Mutating a minibinder against 8-oxo-dGTP diphosphatase

The target is 8-oxo-dGTP diphosphatase from Alphaproteobacteria.

Target sequence: MFELMRTTKPKRRKSVFVSVLALQGSQEKILLSKRLKGKTFYSFWEFPGGKIENGETAKSALRREVYEELNIRIENTSLIPVAYSSYDHKEARLFIILYFCDRFKGQPKSCEGQKIQWIHLMKIKNLLMPPANKVLTNALENFLILKKPSTRR

Starting binder sequence: MSEEVLKELKKHLKDAFDDFKEYVKKRLKKKLKEAKNPKYAEEALKALDSVEKYANELEDEVAKNPNKFFVGELFLKFHKKIKDAVEKLIEKDK

This is the structural model for those sequences.
């Protein structure tokens, strides 16, 4: 009985839906955010985005989050879904949808103190990123190959 | 996973696959306008049917076993199948 109650609350499986963005700029670079934790030991890179709140779609949440974080505006019709991943966290299960976009209004800037950087696609695999992002990054690479004009092989 | 969470997951996945299907359809139509042989339209439509089939299979697998897989690997297989179909169309147009 008490072994069944190992955790203090049964909410450790709380589900969180997250929408994130692969924003492509010039030279096929993708905009990533680095979590800024003052003097923390951790420097994880992630796709910009956040939690899908009650009453939002994945796209409307993403547009709200990227405006808040980066001061850019993106149209729903410019968002292309690329990948889906799930990841078990101590307090929650994350369901993450990655969208791609190469069309936006405004100039990206750090609105919340996070470091942001345009990073070439081929270098993204070498970044320290949360575990779910490896799947998302692989899917993004395959999507971008699909998007380009074909070449002979 | 609760029934409500599973329903919400299915909704987000269906919305995403519907959007991706429309993107692929637009890309295939653009490629078909450039094609020399119009019978590649039939192969493009078969590719779209495959997209819908794999989307349904992914939704079913998530519903049955939400904790079993990182579903992203299935999404990658989906992208790969579409890429292969498009490359096949281009090869046959030569």
């Amino acid at each position: 009985m008490f072994e069944l109650m190992r955790t203090t609350k049964p909410k450790r499986r709380k589900s969180v839906f997250v929408s994130v963005l692969a924003l492509q700029g010039s030279q096929e670079k993708i905009l990533l955010s680095k979590r800024l934790k003052g003097k923390t030991f951790y420097s994880f890179w992630e796709f910009p985005g956040g939690k899908i709140e009650n009453g939002e779609t994945a796209k409307s949440a993403l547009r709200r989050e990227v405006y808040e974080e980066l001061n850019i505006r993106i149209e729903n019709t410019s968002l292309i879904p690329v990948a889906y991943s799930s990841y078990d966290h101590k307090e929650a299960r994350l369901f993450i949808i990655l969208y791609f976009c190469d069309r936006f209004k405004g100039q990206p800037k750090s609105c919340e103190g996070q470091k942001i950087q345009w990073i070439h696609l081929m270098k993204i695999k070498n970044l320290l990123m949360p575990p779910a992002n490896k799947v998302l990054t692989n899917a993004l690479e395959n999507f971008l190959i699909l998007k380009k004009p074909s070449t002979r092989r | 996973m609760s029934e409500e969470v599973l329903k919400e997951l299915k909704k987000h996945l269906k919305d995403a696959f519907d959007d991706f299907k429309e993107y692929v359809k637009k890309r295939l139509k653009k490629k078909l306008k450039e094609a020399k042989n119009p019978k590649y339209a039939e192969e493009a439509l078969k590719a779209l049917d495959s997209v819908e089939k794999y989307a349904n299979e992914l939704e079913d697998e998530v519903a049955k076993n939400p904790n079993k897989f990182f579903v992203g690997e299935l999404f990658l297989k989906f992208h790969k199948k579409i890429k292969d179909a498009v490359e096949k169309l281009i090869e046959k147009d030569k």

All structures and binding outcomes here are computed by a model rather than measured.

Trial 1. What does L13→F/R27→V/K31→A/K94→T do to the starting binder? L13 rests on target Y84, R27 hydrogen-bonds to the target backbone at L146 and K147, K31 grazes target S150, and K94 lies near the like-charged target R152. Result: The design ranks worse, so the start remains the running best. F13 still meets target Y84, but V27 only brushes target L146, and the binder shifts. Losing the arginine's hydrogen bonds may contribute.

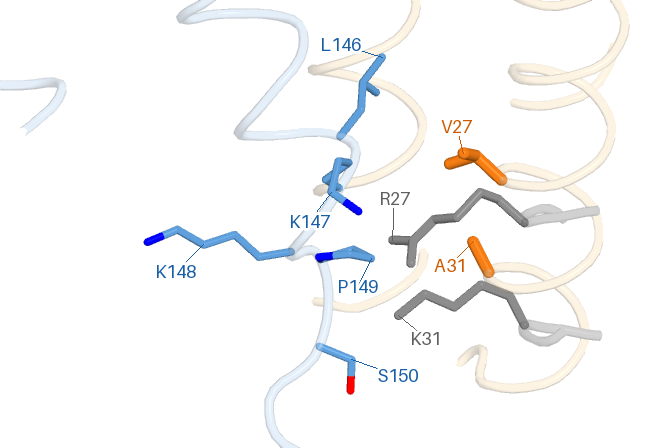
R27→V/K31→A beside target L146 to S150, with old side chains gray, new ones orange and target residues blue. Each close-up shows one of several predicted models, with close polar atoms joined by dashes; the text counts only contacts that most of the models share.

Trial 2. How does E8→Q/K31→Q/N67→T fare? E8 lies against target F17, while K31 and the loop residue N67 graze target S150 and R93, respectively. Result: It ranks about the same and is set aside. Q8 keeps its contact, and T67 adds a backbone hydrogen bond with target S86, to no evident benefit.

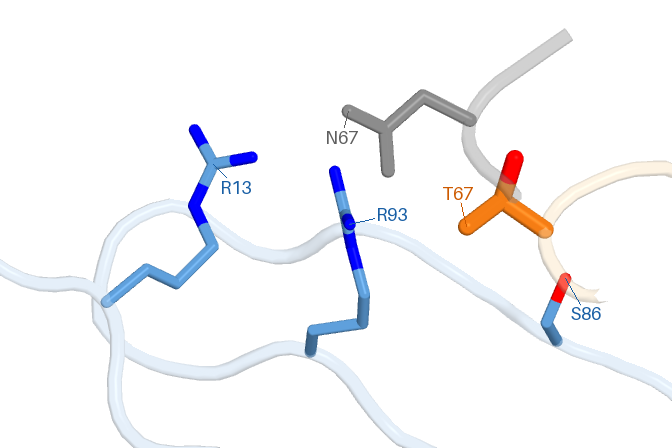
N67→T with target R13, S86 and R93.

Trial 3. What follows from F70→L/F75→V/E91→M/K94→R? F75, in binder helix 3, covers target V82 and A83, K94 is near target R152, and the others have no lasting contact. Result: The ranking holds about level, and the start stays. V75 meets target A83 and Y84, suggesting that a smaller nonpolar group can serve here.

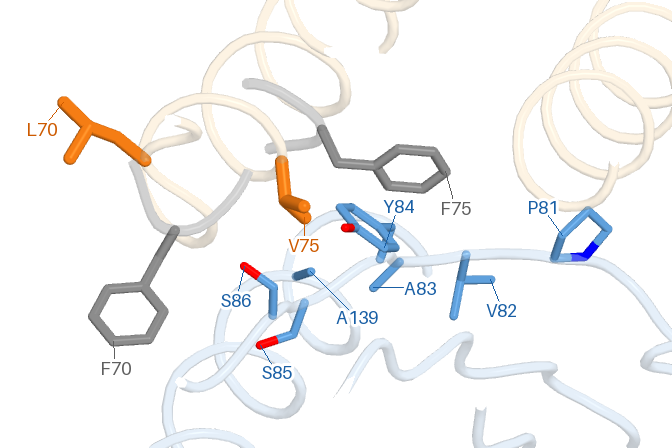
F75→V/F70→L with target P81 to S86 and A139.

Trial 4. What about A16→M/G72→S/D93→G? A16, in binder helix 1, touches target P81, G72 shares a backbone hydrogen bond with target Y84, and D93 is off the interface. Result: This design outperforms the start in silico and becomes the running best. M16 reaches across target P81, A83, Y84 and I97, while S72 makes only light contacts. Methionine plausibly fills a hydrophobic patch that alanine cannot span, though its effect is not isolated.

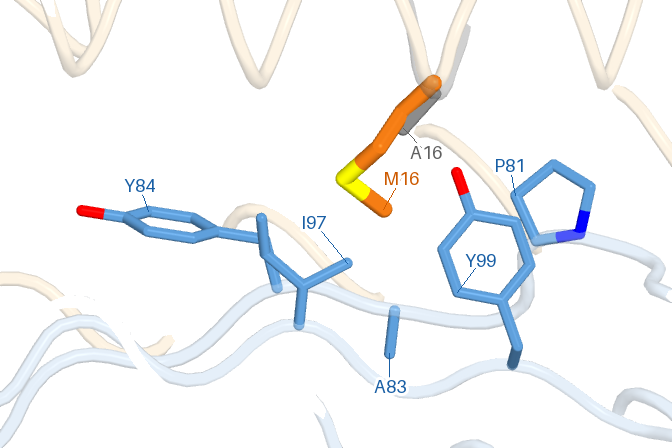
A16→M with target P81, A83, Y84 and I97.

Trial 5. Where does L9→I/D19→E/H79→L lead? L9 sits among target F17, Y84 and F95. D19 forms a salt bridge with target K59 and a hydrogen bond with target Y99, and H79 leans on target F143 and L146. Result: It ranks far worse and is dropped. E19 keeps the salt bridge without the hydrogen bond, I9 loses target Y84, and L79 moves to target A139 and N142. The longer acid may fit its site poorly, but any of the mutations could be responsible.

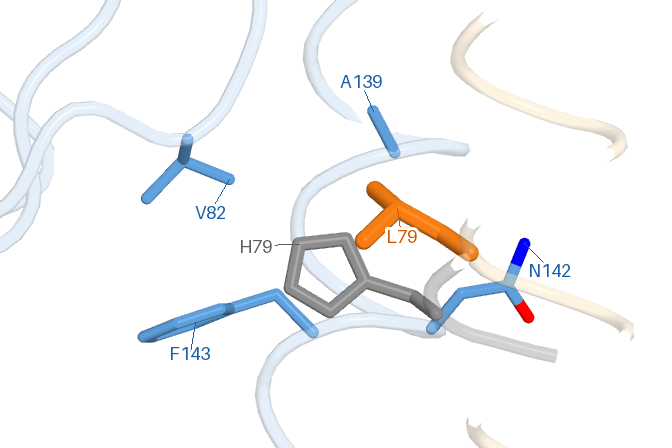
H79→L with target V82, A139, N142 and F143, the old binder overlaid on the new pose.

Trial 6. How does binder helix 3 respond to F69→L/F75→M/K80→E/K83→M? F69 contacts target S86, Y87 and V135, and F75 covers target V82 and A83. Both lysines reach target L146, K80 only faintly. Result: The model sees little difference, and the running best stands. M75 meets target A83 and Y84, while L69 and M83 disengage, so the old contacts seem dispensable in this setting.

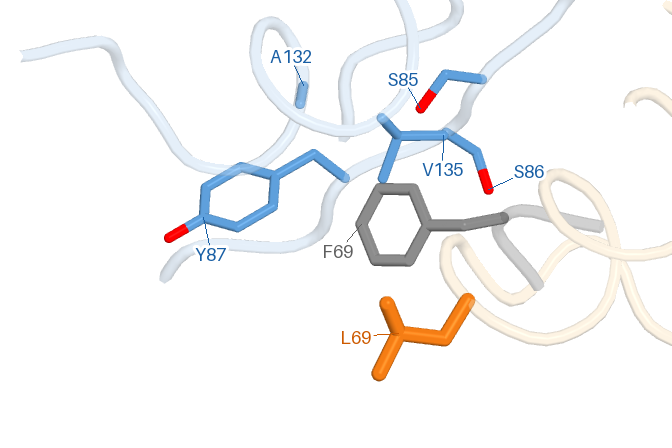
F69→L with target S86, Y87 and V135.

Trial 7. What happens with Y23→D/N67→V/L76→M? Y23, in binder helix 1, rests on target I80, N67 hydrogen-bonds to target R93, and L76 touches target N142. Result: The design is far less likely to bind, by the model, and is discarded. It cannot be placed reliably on the target, so there are no new contacts to read. One possible cause is the exchange of an aromatic ring for a charge beside the nonpolar target I80.

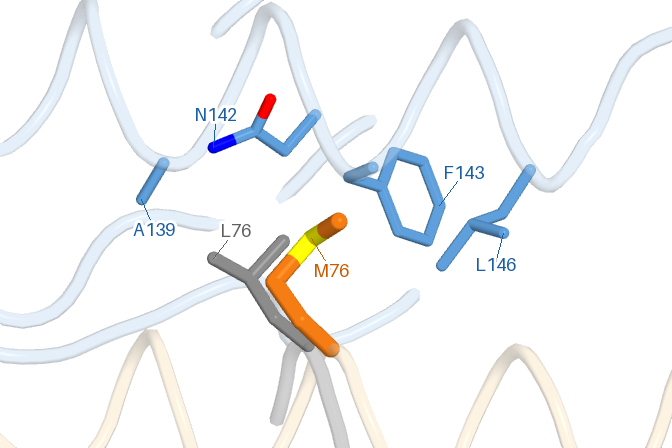
L76→M with target A139, N142, F143 and L146.

Trial 8. What is the effect of K26→Q/F69→Y/E87→D? K26 has no stable partner, F69 contacts target S86, Y87 and V135, and E87 meets target S150. Result: It roughly ties with the running best and is not kept. Y69 merely skims target S86 and D87 loses contact, again suggesting that little depends on F69's packing.

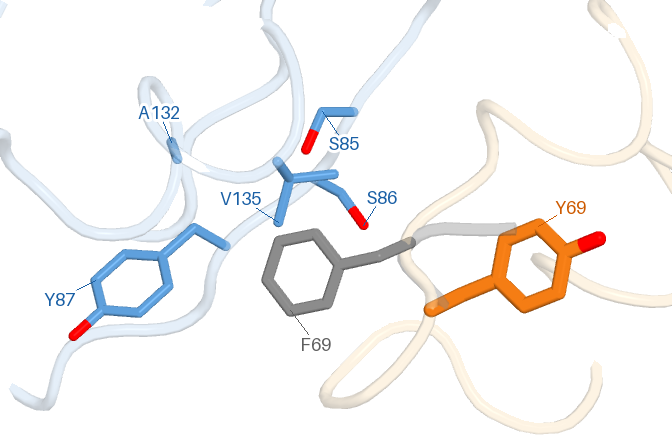
F69→Y with target S86, Y87 and V135.

Trial 9. How does D19→W/V71→M/K80→L compare? D19 links target K59 and Y99, V71 sits on target Y84, and K80 brushes target L146. Result: It underperforms by a wide margin in silico and is dropped. W19 lies against target I80 and F143, and binder M16 loses target Y84 and I97, although M71 keeps its partner. Tryptophan cannot form the salt bridge, and its bulk may displace helix 1.

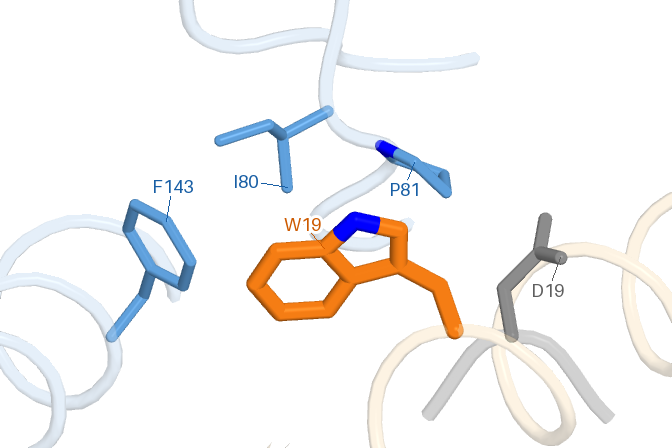
D19→W with target I80, P81 and F143, the old binder overlaid on the new pose.

Trial 10. What comes of F20→L/K68→P/F70→L/L76→Q? F20 lies on target P81, K68 grazes target S86, F70 is off the interface, and L76 touches target N142. Result: The design ranks better and becomes the running best. L20 keeps its contact, P68 meets target Y84, and Q76 hydrogen-bonds to target N142. Binder H79 also gains a hydrogen bond to the target backbone at P81. An amide may suit its polar neighbour, and proline may steady the start of helix 3, but the credit cannot be divided.

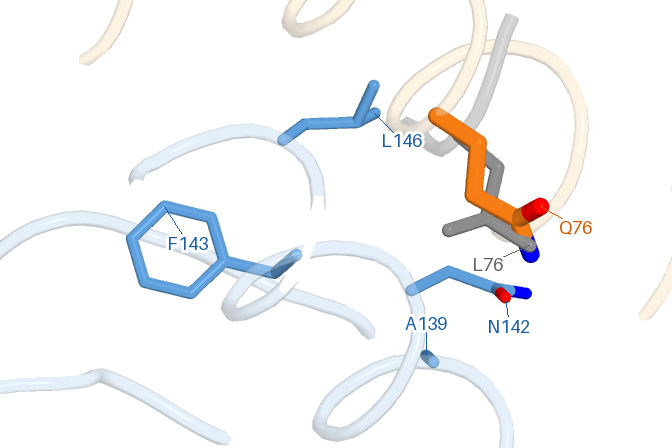
L76→Q with target A139, N142, F143 and L146.

Trial 11. What does L9→I/H79→L/K83→L do? L9 contacts target F17, Y84 and F95, H79 engages target F143 and the P81 backbone, and K83 rests on target L146. Result: By the model, this design is more likely to bind, and it becomes the running best. I9 keeps target F17 and F95, L79 meets target V82, and L83 covers target F143 and L146. Binder S72 gains a hydrogen bond to the backbone of target Y84. The leucines plausibly suit this nonpolar surface. L9→I/H79→L also appears in trial 5, which casts suspicion on D19→E there, although other positions differ too.

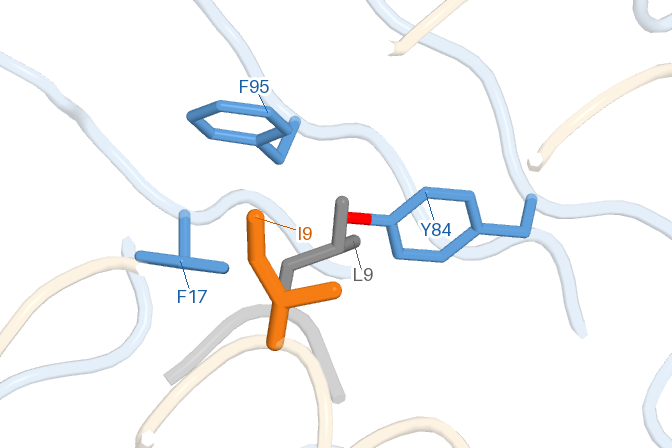
L9→I with target F17, Y84 and F95.

Trial 12. How does M16→V/F75→A/D84→L turn out? M16 spans target P81, Y84 and I97, F75 covers target P81 and A83, and binder D84 skims target L146. Result: The ranking is essentially unchanged, so the running best stays. V16 gives up target Y84, A75 picks it up, and L84 settles on target L146. The gains and losses may offset each other.

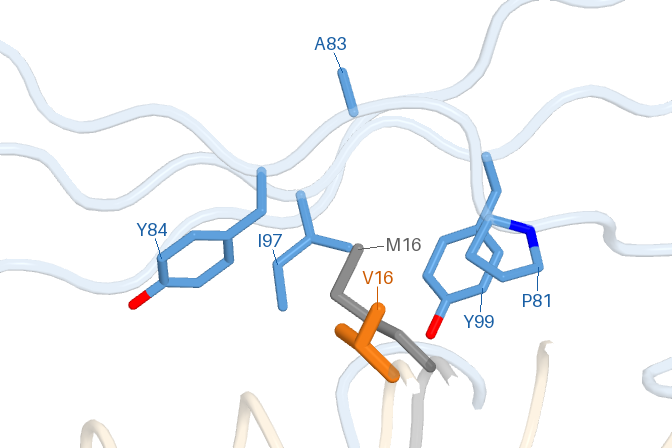
M16→V with target P81, A83, Y84 and I97.

Trial 13. What about D19→N/F69→Y/V71→I/D84→E? D19 pairs with target K59 and Y99, and V71 touches target Y84. Binder F69 and D84 graze target S86 and L146, respectively. Result: It ranks worse and is set aside. N19 hydrogen-bonds to target K59 and the backbone of target L79, but lacks the salt bridge and the bond to target Y99. The other mutated residues keep their partners, so the missing charge is a reasonable suspect.

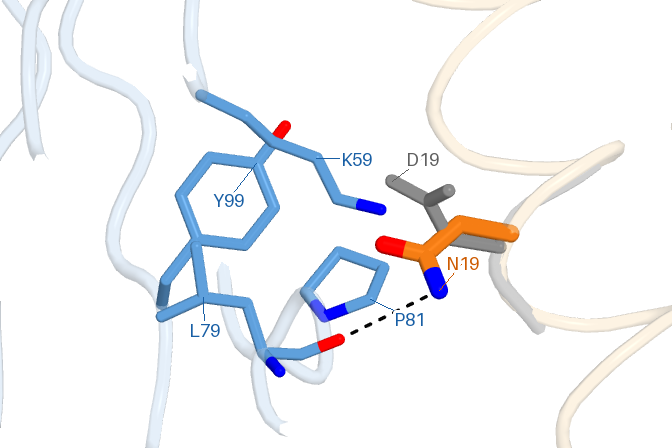
D19→N with target K59, L79, P81 and Y99.

Trial 14. What happens with E8→Q/H12→Q/V51→A? E8 lies on target F17, H12 nestles among target F17, I52 and I97, and V51, in binder helix 2, is off the interface. Result: The design ranks far worse and is not kept. Q8 holds its contact, but Q12 loses target I52, and binder D19 loses its bond to target Y99. Since E8→Q is tolerated in trial 2, the histidine ring may matter more, though V51→A could also disturb the binder's fold.

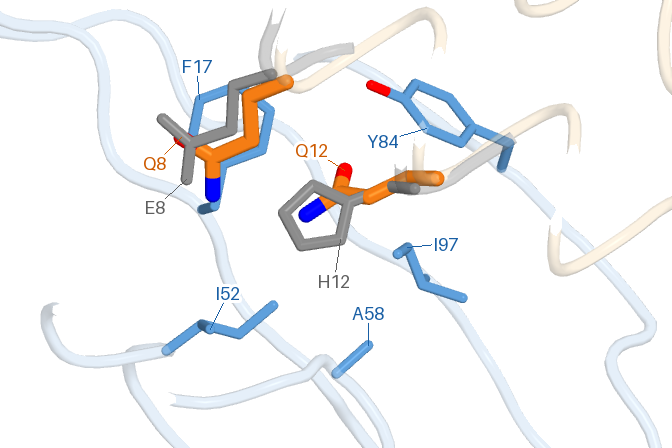
H12→Q/E8→Q with target F17, I52, Y84 and I97.

Trial 15. How does H12→Q/N67→T/F69→E fare? H12 contacts target F17, I52 and I97, N67 now has no stable partner, and F69 brushes target S86. Result: It underperforms in silico, and the running best stands. Q12 gains a hydrogen bond to target Y84 but again misses target I52, while T67 and E69 make little or no contact. A flexible amide may be a poor substitute for the flat ring.

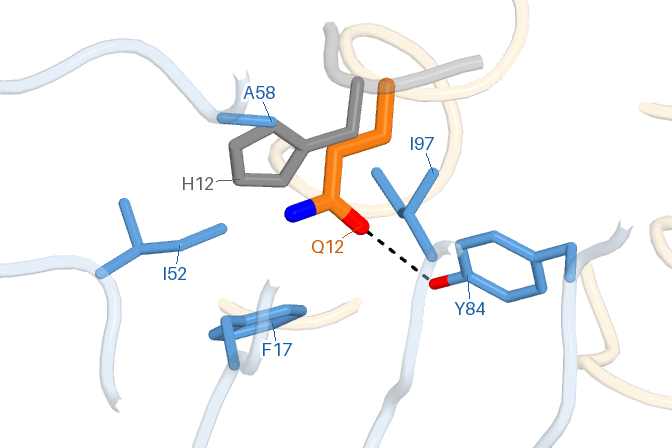
H12→Q with target F17, I52, Y84 and I97.

The overall best is the design from trial 11, which ranks far better than the start in the predictions. It carries A16→M/G72→S/D93→G, F20→L/K68→P/F70→L/L76→Q and L9→I/H79→L/K83→L.

Final binder sequence: MSEEVLKEIKKHLKDMFDDLKEYVKKRLKKKLKEAKNPKYAEEALKALDSVEKYANELEDEVAKNPNPFLVSELFQKFLKKILDAVEKLIEKGK

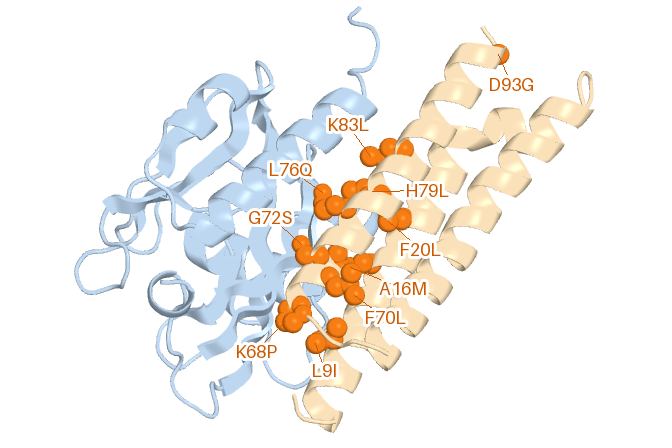
The final complex, with the target pale blue, the binder pale orange and side chains that differ from the start as orange spheres.

What, then, does this target want? The predictions favor two helices that cover its largely hydrophobic strand surface, supported by well-placed polar contacts. Because the mutations come in groups, each position's preference is an inference.

On binder helix 1, the model favors nonpolar side chains at 9, 13, 16 and 20, facing target F17, F95, Y84, I97 and P81. It favors keeping the rings of H12 and Y23 against target I52 and I80, respectively. At binder position 19 it prefers aspartate, whose short acidic side chain reaches both target K59 and Y99.

On binder helix 3, the favored design sets P68 and V71 against target S86 and Y84, and uses the polar S72 and Q76 to hydrogen-bond to the target backbone at Y84 and V82. Binder leucines at 79 and 83 cover target V82, F143 and L146, while position 75 accepts nonpolar groups of several sizes.

The predictions argue against replacing binder D19 with glutamate, asparagine or tryptophan, H12 with glutamine, or Y23 with aspartate, and more tentatively against R27→V. Every design carrying one of these mutations ranks worse, even when it gains a new hydrogen bond.